Mutating an antibody Fv against a Lentimonas protein

The target is an unannotated protein from an unclassified Lentimonas, possibly a single domain of it.

Target sequence: MILEPGETIFVASRRNFESDQRRHFVGTVERCTETTVRAIGYVFMMNLNKRFEKKPEKRTQIFSLIDSRIIINVLPSGASLDHIEYISQANRLYLCDGQDFIYDINEFRTG

Starting Fv, numbered sequentially along each chain: VH: QVQLVQSGAEVKKPGSSVKVSCKASGGSYDYVLVSWVRQAPGQGLEWMGGIFLRSGGTNYAQKFQGRVTITADESTSTAYMELSSLRSEDTAVYYCARIELEGTPLDFWGQGTLVTVSS VL: DIVMTQSPDSLAVSLGERATINCKSSQSLLSNKPLFFGPAWYQQKPGQPPKLLIYWTSKRESGVPDRFSGSGSGTDFTLTISSLQAEDVAVYYCQQGRNYRWTFGQGTKVEIK

The two are predicted to dock like this:
Amino acid sequence: MILEPGETIFVASRRNFESDQRRHFVGTVERCTETTVRAIGYVFMMNLNKRFEKKPEKRTQIFSLIDSRIIINVLPSGASLDHIEYISQANRLYLCDGQDFIYDINEFRTG
Amino acid sequence: QVQLVQSGAEVKKPGSSVKVSCKASGGSYDYVLVSWVRQAPGQGLEWMGGIFLRSGGTNYAQKFQGRVTITADESTSTAYMELSSLRSEDTAVYYCARIELEGTPLDFWGQGTLVTVSS
Amino acid sequence: DIVMTQSPDSLAVSLGERATINCKSSQSLLSNKPLFFGPAWYQQKPGQPPKLLIYWTSKRESGVPDRFSGSGSGTDFTLTISSLQAEDVAVYYCQQGRNYRWTFGQGTKVEIK
Repeated sequence: MILEPGETIFVASRRNFESDQRRHFVGTVERCTETTVRAIGYVFMMNLNKRFEKKPEKRTQIFSLIDSRIIINVLPSGASLDHIEYISQANRLYLCDGQDFIYDINEFRTG
Repeated sequence: QVQLVQSGAEVKKPGSSVKVSCKASGGSYDYVLVSWVRQAPGQGLEWMGGIFLRSGGTNYAQKFQGRVTITADESTSTAYMELSSLRSEDTAVYYCARIELEGTPLDFWGQGTLVTVSS
Repeated sequence: DIVMTQSPDSLAVSLGERATINCKSSQSLLSNKPLFFGPAWYQQKPGQPPKLLIYWTSKRESGVPDRFSGSGSGTDFTLTISSLQAEDVAVYYCQQGRNYRWTFGQGTKVEIK
């Protein structure tokens, strides 16, 4: 298995059209198969101000690993999932947990 | 230009709670941190905690963990700090500070709220 | 949490002379990560909220006179007022905000000699 239970993932969608929804997911892998991953975490949606807004509901999502529109990044371990925030500073976008976890996600600033 | 207006001075008895408000006169709600800092008479600045406005995520100084609750209400552009189980050593001026994180840091401070804890 | 220790506790300086305030952190503050606010320096006059002077070790906030400068690295940081003016009489605090968890130094009172 390429993904293991307990790993933290950041999921972005590749846009096919300018109108495609800009959406991220940050979560922990619960289970996976050869073609799917089940993870628990939070959704971030681009708002009208062109900034990603964390949705408050913790969600279980299933992603297809064979969907070419999905980009899954395995993040370093140790993030506090419930404290994940997006922080913009010095013209770069970061994923932070309010402790020691900081990950540069600026290449996904617009989707 | 953002201005922060805090609620008025309060006199409290030991064992009670206080809730101080901090109203912003505008500004973005995204990528904004509101921090609470107190200052006892003749003493230095002491950070209590903060909140990320959009997500509602909070961090608290260890000294205040369990006694402080920080919240925000987007509809009124107001952040709140509630401190429970008050003691005489909690007598202080309580400040809210708004930190806009996008670009270069910009900070704005409220005028301060005197909370006096006495019998 | 990171402890910030200032020296001296108070400082008397003649008008037009240099004032130097030192701050030492209990852990290294890596200034090359943009998510850290500090080290920062605040000025506070009686009856007023603190005013940000310097952020990210050496960057002056908008409207802060050129006579204020910050420097340092690792654990050792300095605020310098190159030519003290009467309006600079205040208490100065260093601050760090690693991971948005703030700590302040104990403050340094600057007075006219």

All structures and binding effects here are model predictions, not experimental findings.

1. Is the VH E102->T + VL P34->I variant predicted to hold onto the target as well as the starting design? Result: No, less well. In the parent, VH E102 forms salt bridges with target R51 and R109, and VL P34 rests against target Y94. The variant cannot be placed reliably. Losing the negative charge may matter, but neither mutation is tested alone.

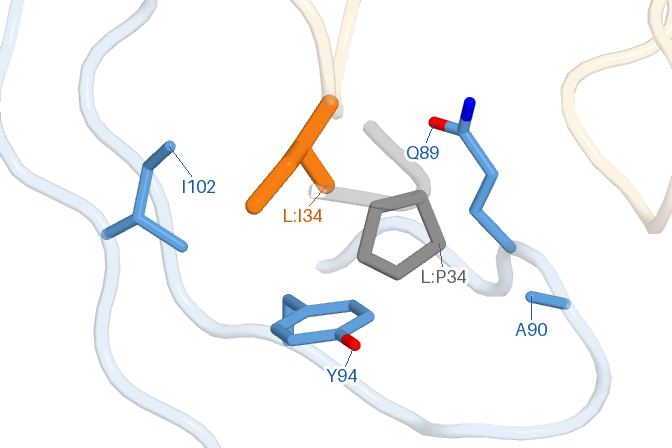
VL P34->I near target Q89, A90, Y94 and I102, with the old side chain gray, the new one orange and target residues blue. Dashes in these pictures mark polar contacts in a single prediction; only those that persist from model to model count as bonds in the text.

2. Does VL L35->H weaken predicted binding? Result: Yes, greatly. This CDR-L1 leucine lies against target I87, C96 and I102. The variant has no dependable pose, but a polar ring probably suits that hydrophobic patch poorly.

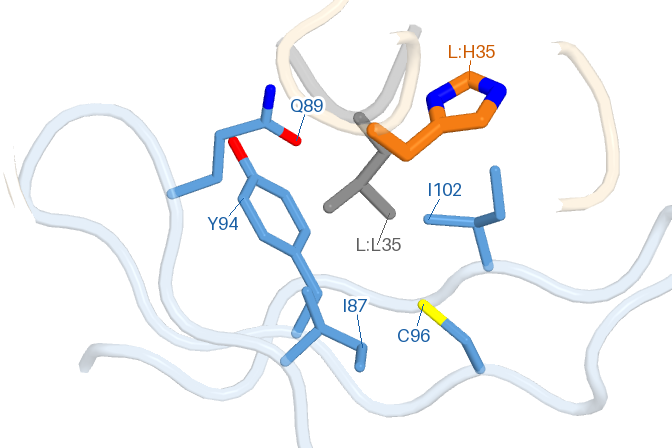
VL L35->H, laid onto the parent's pose, with target I87, C96 and I102.

3. Is the VH S55->A + VL L35->H + VL Y100->F variant expected to bind less well than the parent? Result: Yes, far less well. The mutations remove hydroxyls from VH S55 and VL Y100, which hydrogen-bond to target E85 and Q89 respectively. The new pose is uncertain, and VL H35 alone could account for the drop.

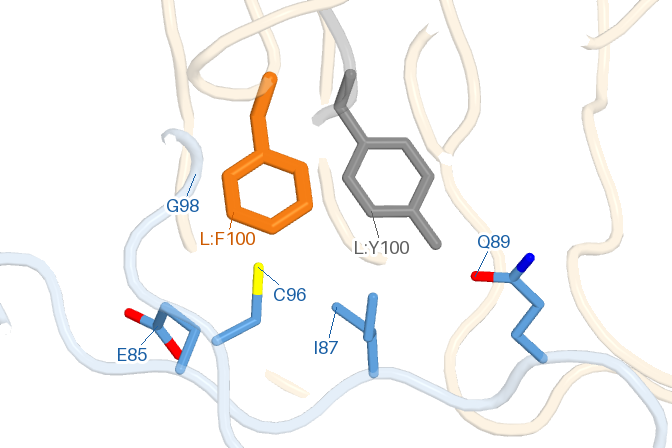
VL Y100->F near target I87 and Q89.

4. Does the modelled VH Y31->N + VH G57->A + VL K33->L variant grip the target as well as before? Result: Yes, and even better, so it becomes the parent. VH Y31 lies against target R51, Y86, S88 and L93, whereas the smaller asparagine meets target I87. VH A57 reaches target H83 and G98, and VL L33 gains a hydrophobic contact with target I102. The pose shifts: VH D30 loses its contacts with target N47, N49 and R51, while the VH T58 backbone bonds to target Q99. The mutations' separate contributions are unknown.

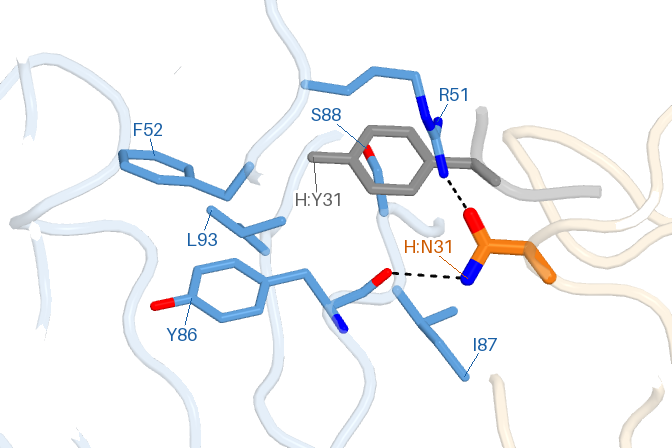
VH Y31->N with target R51, Y86, I87, S88 and L93.

5. Does VH N59->Q + VL L35->Y weaken computed binding? Result: Yes, sharply. VH N59 hydrogen-bonds to target Q99 and the G98 backbone, while VL L35 nestles among target I87, Q89, Y94, C96 and I102. Either larger replacement could spoil a close fit, though no trustworthy pose emerges to show it.

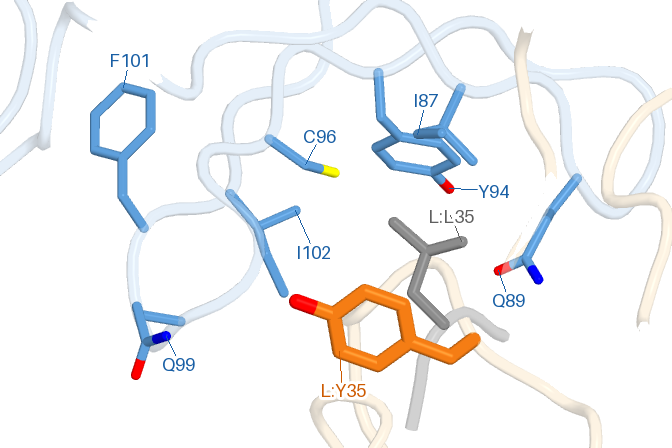
VL L35->Y with target I87, Y94, C96 and I102.

6. Is the VL F36->Y + VL Y100->F variant predicted to bind less well than the parent? Result: No, it binds better, and both mutations are kept. VL F100 trades the tyrosine's contact with target Q99 for C96 and keeps G98 and I102, perhaps because a nonpolar ring suits this surface. VL residue 36 goes from grazing target I102 to grazing Q89. Elsewhere, VH N31 gains a hydrogen bond to target E85.

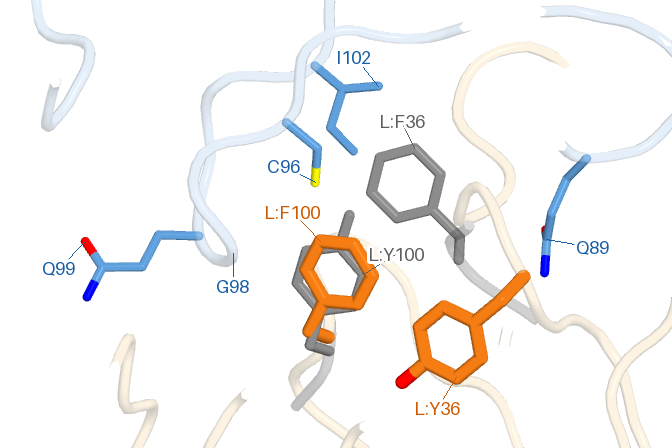
VL F36->Y + VL Y100->F with target Q89, C96, G98 and I102.

7. Is the VH F52->M variant expected to hold on as well as before? Result: Yes, and better still, making it the new parent. The CDR-H2 phenylalanine presses on target G98; methionine only brushes target E85, I87 and G98. Meanwhile, VH A57 picks up contact with target G98, and VL N99 with target D100. A flexible side chain may let these neighbours settle closer.

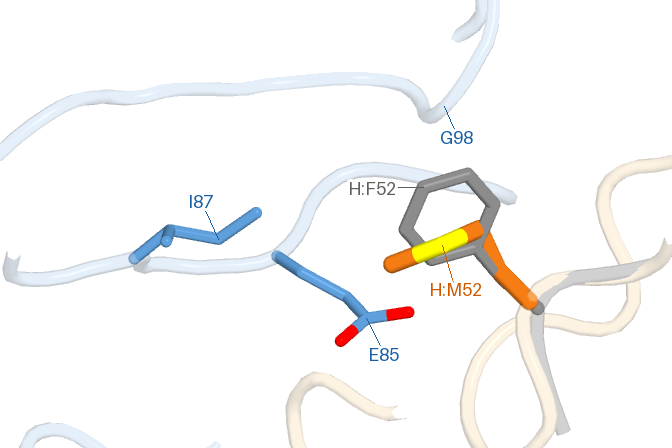
VH F52->M with target E85, I87 and G98.

8. Does VH S55->A + VL L35->H weaken predicted binding? Result: Yes, severely. VH A55 stays against target H83 and E85 but loses the serine's hydrogen bonds to E85. VL H35 keeps target I102 but lets go of Q89 and Y94. VH N31 also loses its bond to target R51, and VH E102 parts from target S88.

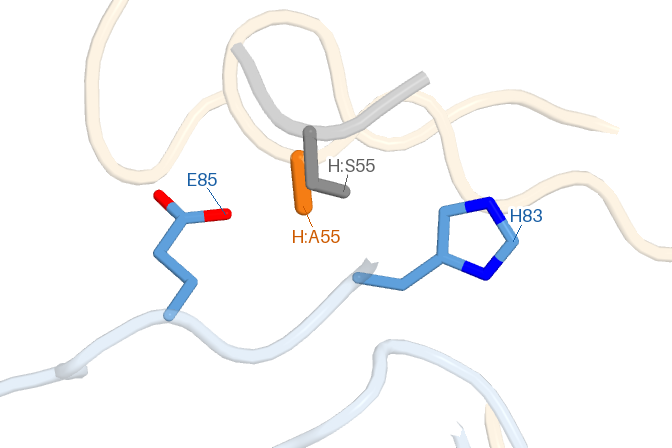
VH S55->A with target H83 and E85.

9. Does the modelled VH V32->I + VH S55->A variant bind less well than the parent? Result: Yes, much less well. VH residue 32 has no lasting target contact in either form. VH A55 again gives up the bonds to target E85, as does the VH N31 backbone. The missing serine hydroxyl is the likelier cause, although the isoleucine could act indirectly.

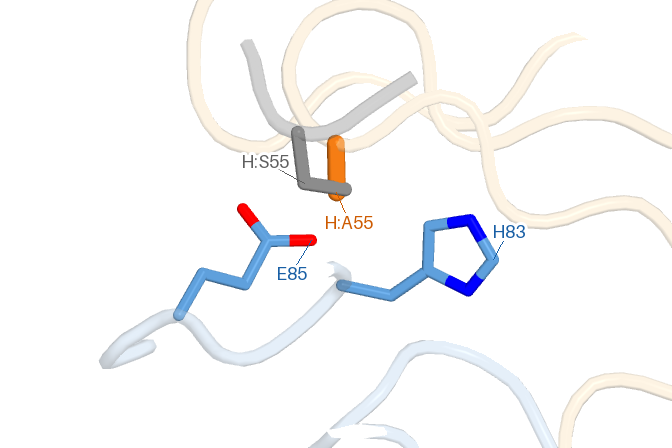
VH S55->A beside target H83 and E85.

10. Is the VH S55->A + VH E100->D + VL L35->H variant predicted to hold on as well as before? Result: No, it falls far short. VH residue 100 makes no consistent target contact either way. VH A55 lacks the bonds to target E85, and VL H35 merely skims target Q89. New contacts of VH E102 with target R51 and VL P34 with target I102 apparently cannot compensate.

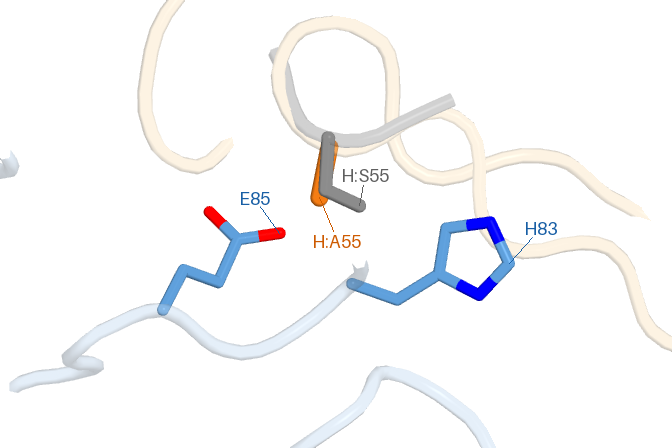
VH S55->A near target H83 and E85.

11. Does VL K59->T weaken computed binding? Result: No, binding looks about the same, and the parent stays. Neither residue at this CDR-L2 position engages the target, which probably explains the tolerance, even though VL L35 loses touch with target Q89.

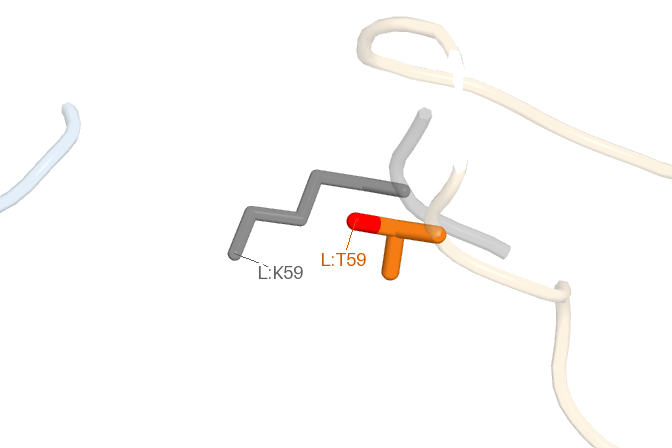
VL K59->T, with no target residue close enough to draw.

12. Is the VH N59->M variant expected to bind less well than the parent? Result: Yes, by a wide margin. Asparagine hydrogen-bonds to the target G98 backbone; methionine can only lean against that residue. VH A57 also loses target G98, and VL N99 its packing against target D100. Together with step 5, this suggests that both the amide and its short reach matter.

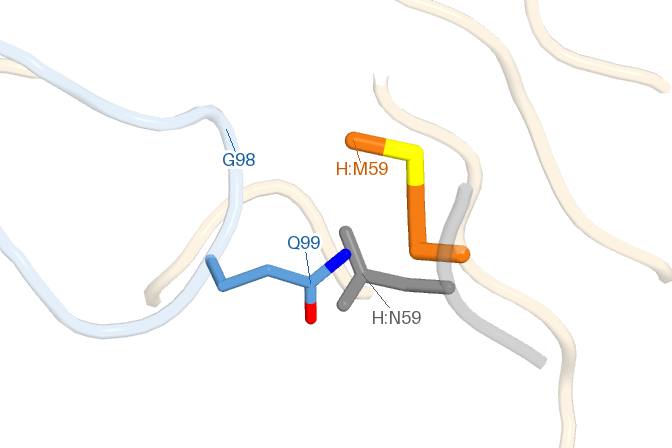
VH N59->M with target G98 and Q99.

13. Does the modelled VH N31->L + VL Y36->F + VL F100->M variant hold on as well as before? Result: No, far less well. VH N31 hydrogen-bonds to target R51, E85 and the Y86 backbone, whereas leucine, similar in size but nonpolar, retains only the contact with target I87. VL F36 loses a backbone bond to target Q89, and VL M100 keeps target G98 but not C96 or Q99. The lost polar network is a plausible cause, but is not isolated.

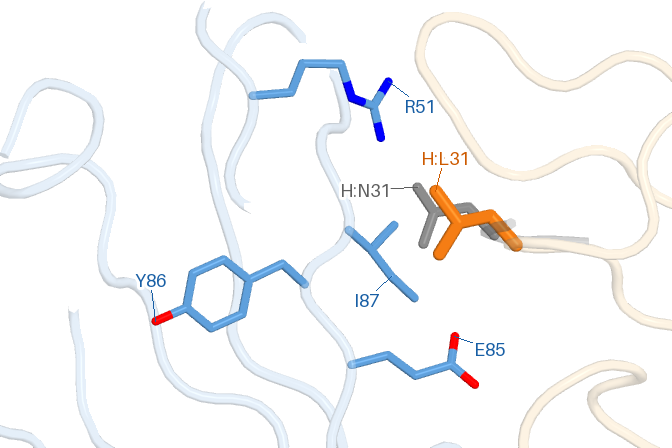
VH N31->L with target R51, E85, Y86 and I87.

14. Does VH R54->N + VH S55->N weaken predicted binding? Result: Yes, greatly. VH residue 54 only grazes target E85 in either form, though a positive charge near that acid is removed. VH N55 bonds to target H83 instead of E85, and VH N31 loses its bonds to target R51 and E85. Being polar does not seem enough to replace the serine.

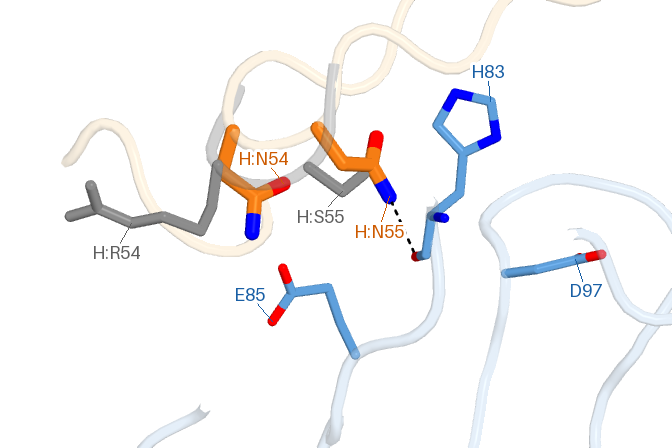
VH R54->N + VH S55->N with target H83, E85 and D97.

15. Is the VL P34->T + VL Y36->F variant computed to bind less well than the parent? Result: No, about as well, and the parent is retained. VL T34 drops the proline's faint contact with target Y94. VL F36 exchanges the backbone bond to target Q89 for packing against target I87, Q89, Y94, C96 and I102. These changes may offset each other.

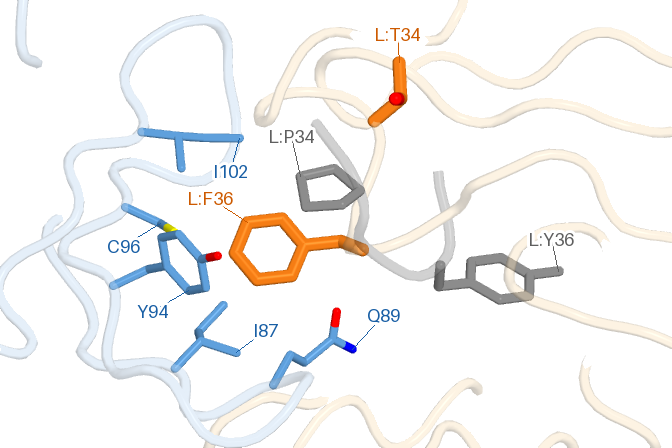
VL P34->T + VL Y36->F with target I87, Q89, Y94, C96 and I102.

16. Is the VH Y29->S + VH G103->K + VL K59->N variant predicted to hold on as well as before? Result: Yes, about as well, so the parent stands. VH residue 29 and VL residue 59 make no stable target contact before or after. VH K103 loses the glycine's backbone hydrogen bond to target S88, which appears dispensable here.

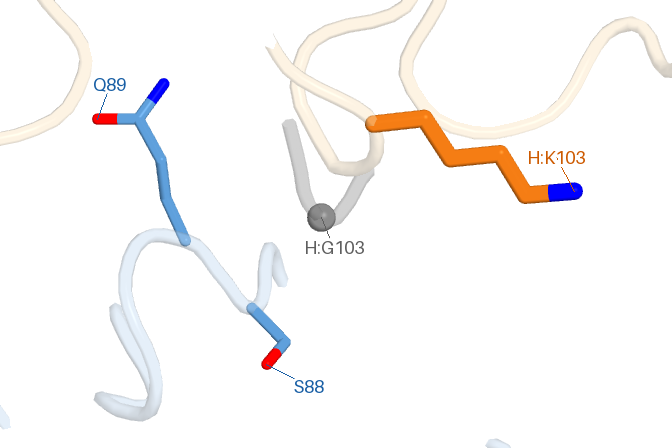
VH G103->K with target S88 and Q89.

17. Does VL Y36->H weaken predicted binding? Result: No, it looks largely unaffected, and the parent is unchanged. The backbone bond to target Q89 disappears, and VL F100 loses contact with target C96. This tolerance hints that VL F100 matters more than VL Y36 in step 6.

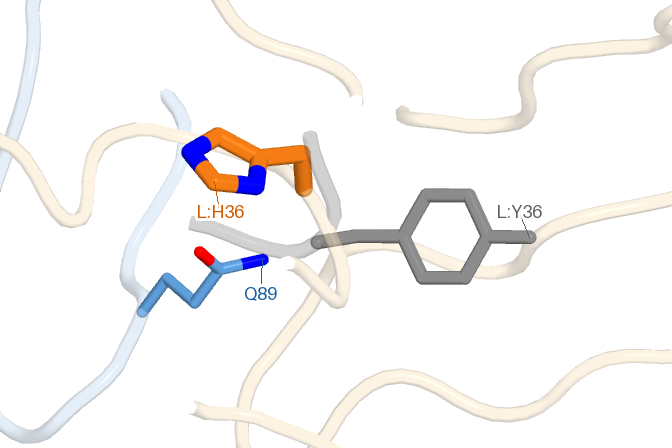
VL Y36->H with target Q89.

The best design overall comes from step 7, carrying VH Y31->N + VH F52->M + VH G57->A + VL K33->L + VL F36->Y + VL Y100->F. It is predicted to bind far better than the starting design, with a confidently modelled interface.

Final Fv: VH: QVQLVQSGAEVKKPGSSVKVSCKASGGSYDNVLVSWVRQAPGQGLEWMGGIMLRSGATNYAQKFQGRVTITADESTSTAYMELSSLRSEDTAVYYCARIELEGTPLDFWGQGTLVTVSS VL: DIVMTQSPDSLAVSLGERATINCKSSQSLLSNLPLYFGPAWYQQKPGQPPKLLIYWTSKRESGVPDRFSGSGSGTDFTLTISSLQAEDVAVYYCQQGRNFRWTFGQGTKVEIK

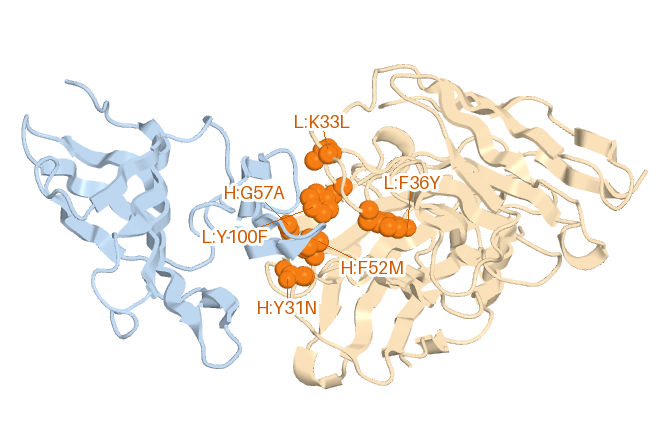
The final complex, with the target pale blue, the binder pale orange and side chains that differ from the start as orange spheres.

What does this target want from a binder? The predictions favor short polar side chains along its exposed strand and neighbouring loop: asparagine at VH 31 for target R51, E85 and Y86, serine at VH 55 for target E85, and asparagine at VH 59 for the target G98 backbone. They also favor keeping VH E102 paired with target R51, and flexible methionine over phenylalanine at VH 52.

Around target Y94, C96 and I102, they favor nonpolar side chains: leucine at VL 35 and, on evidence from combined mutations, leucine at VL 33 and phenylalanine at VL 100. VL 36 and VL 59 appear tolerant. The clearest changes to avoid are histidine at VL 35 and methionine at VH 59. Every variant that replaces VH S55 or VH N31 also fares far worse, though always alongside other mutations.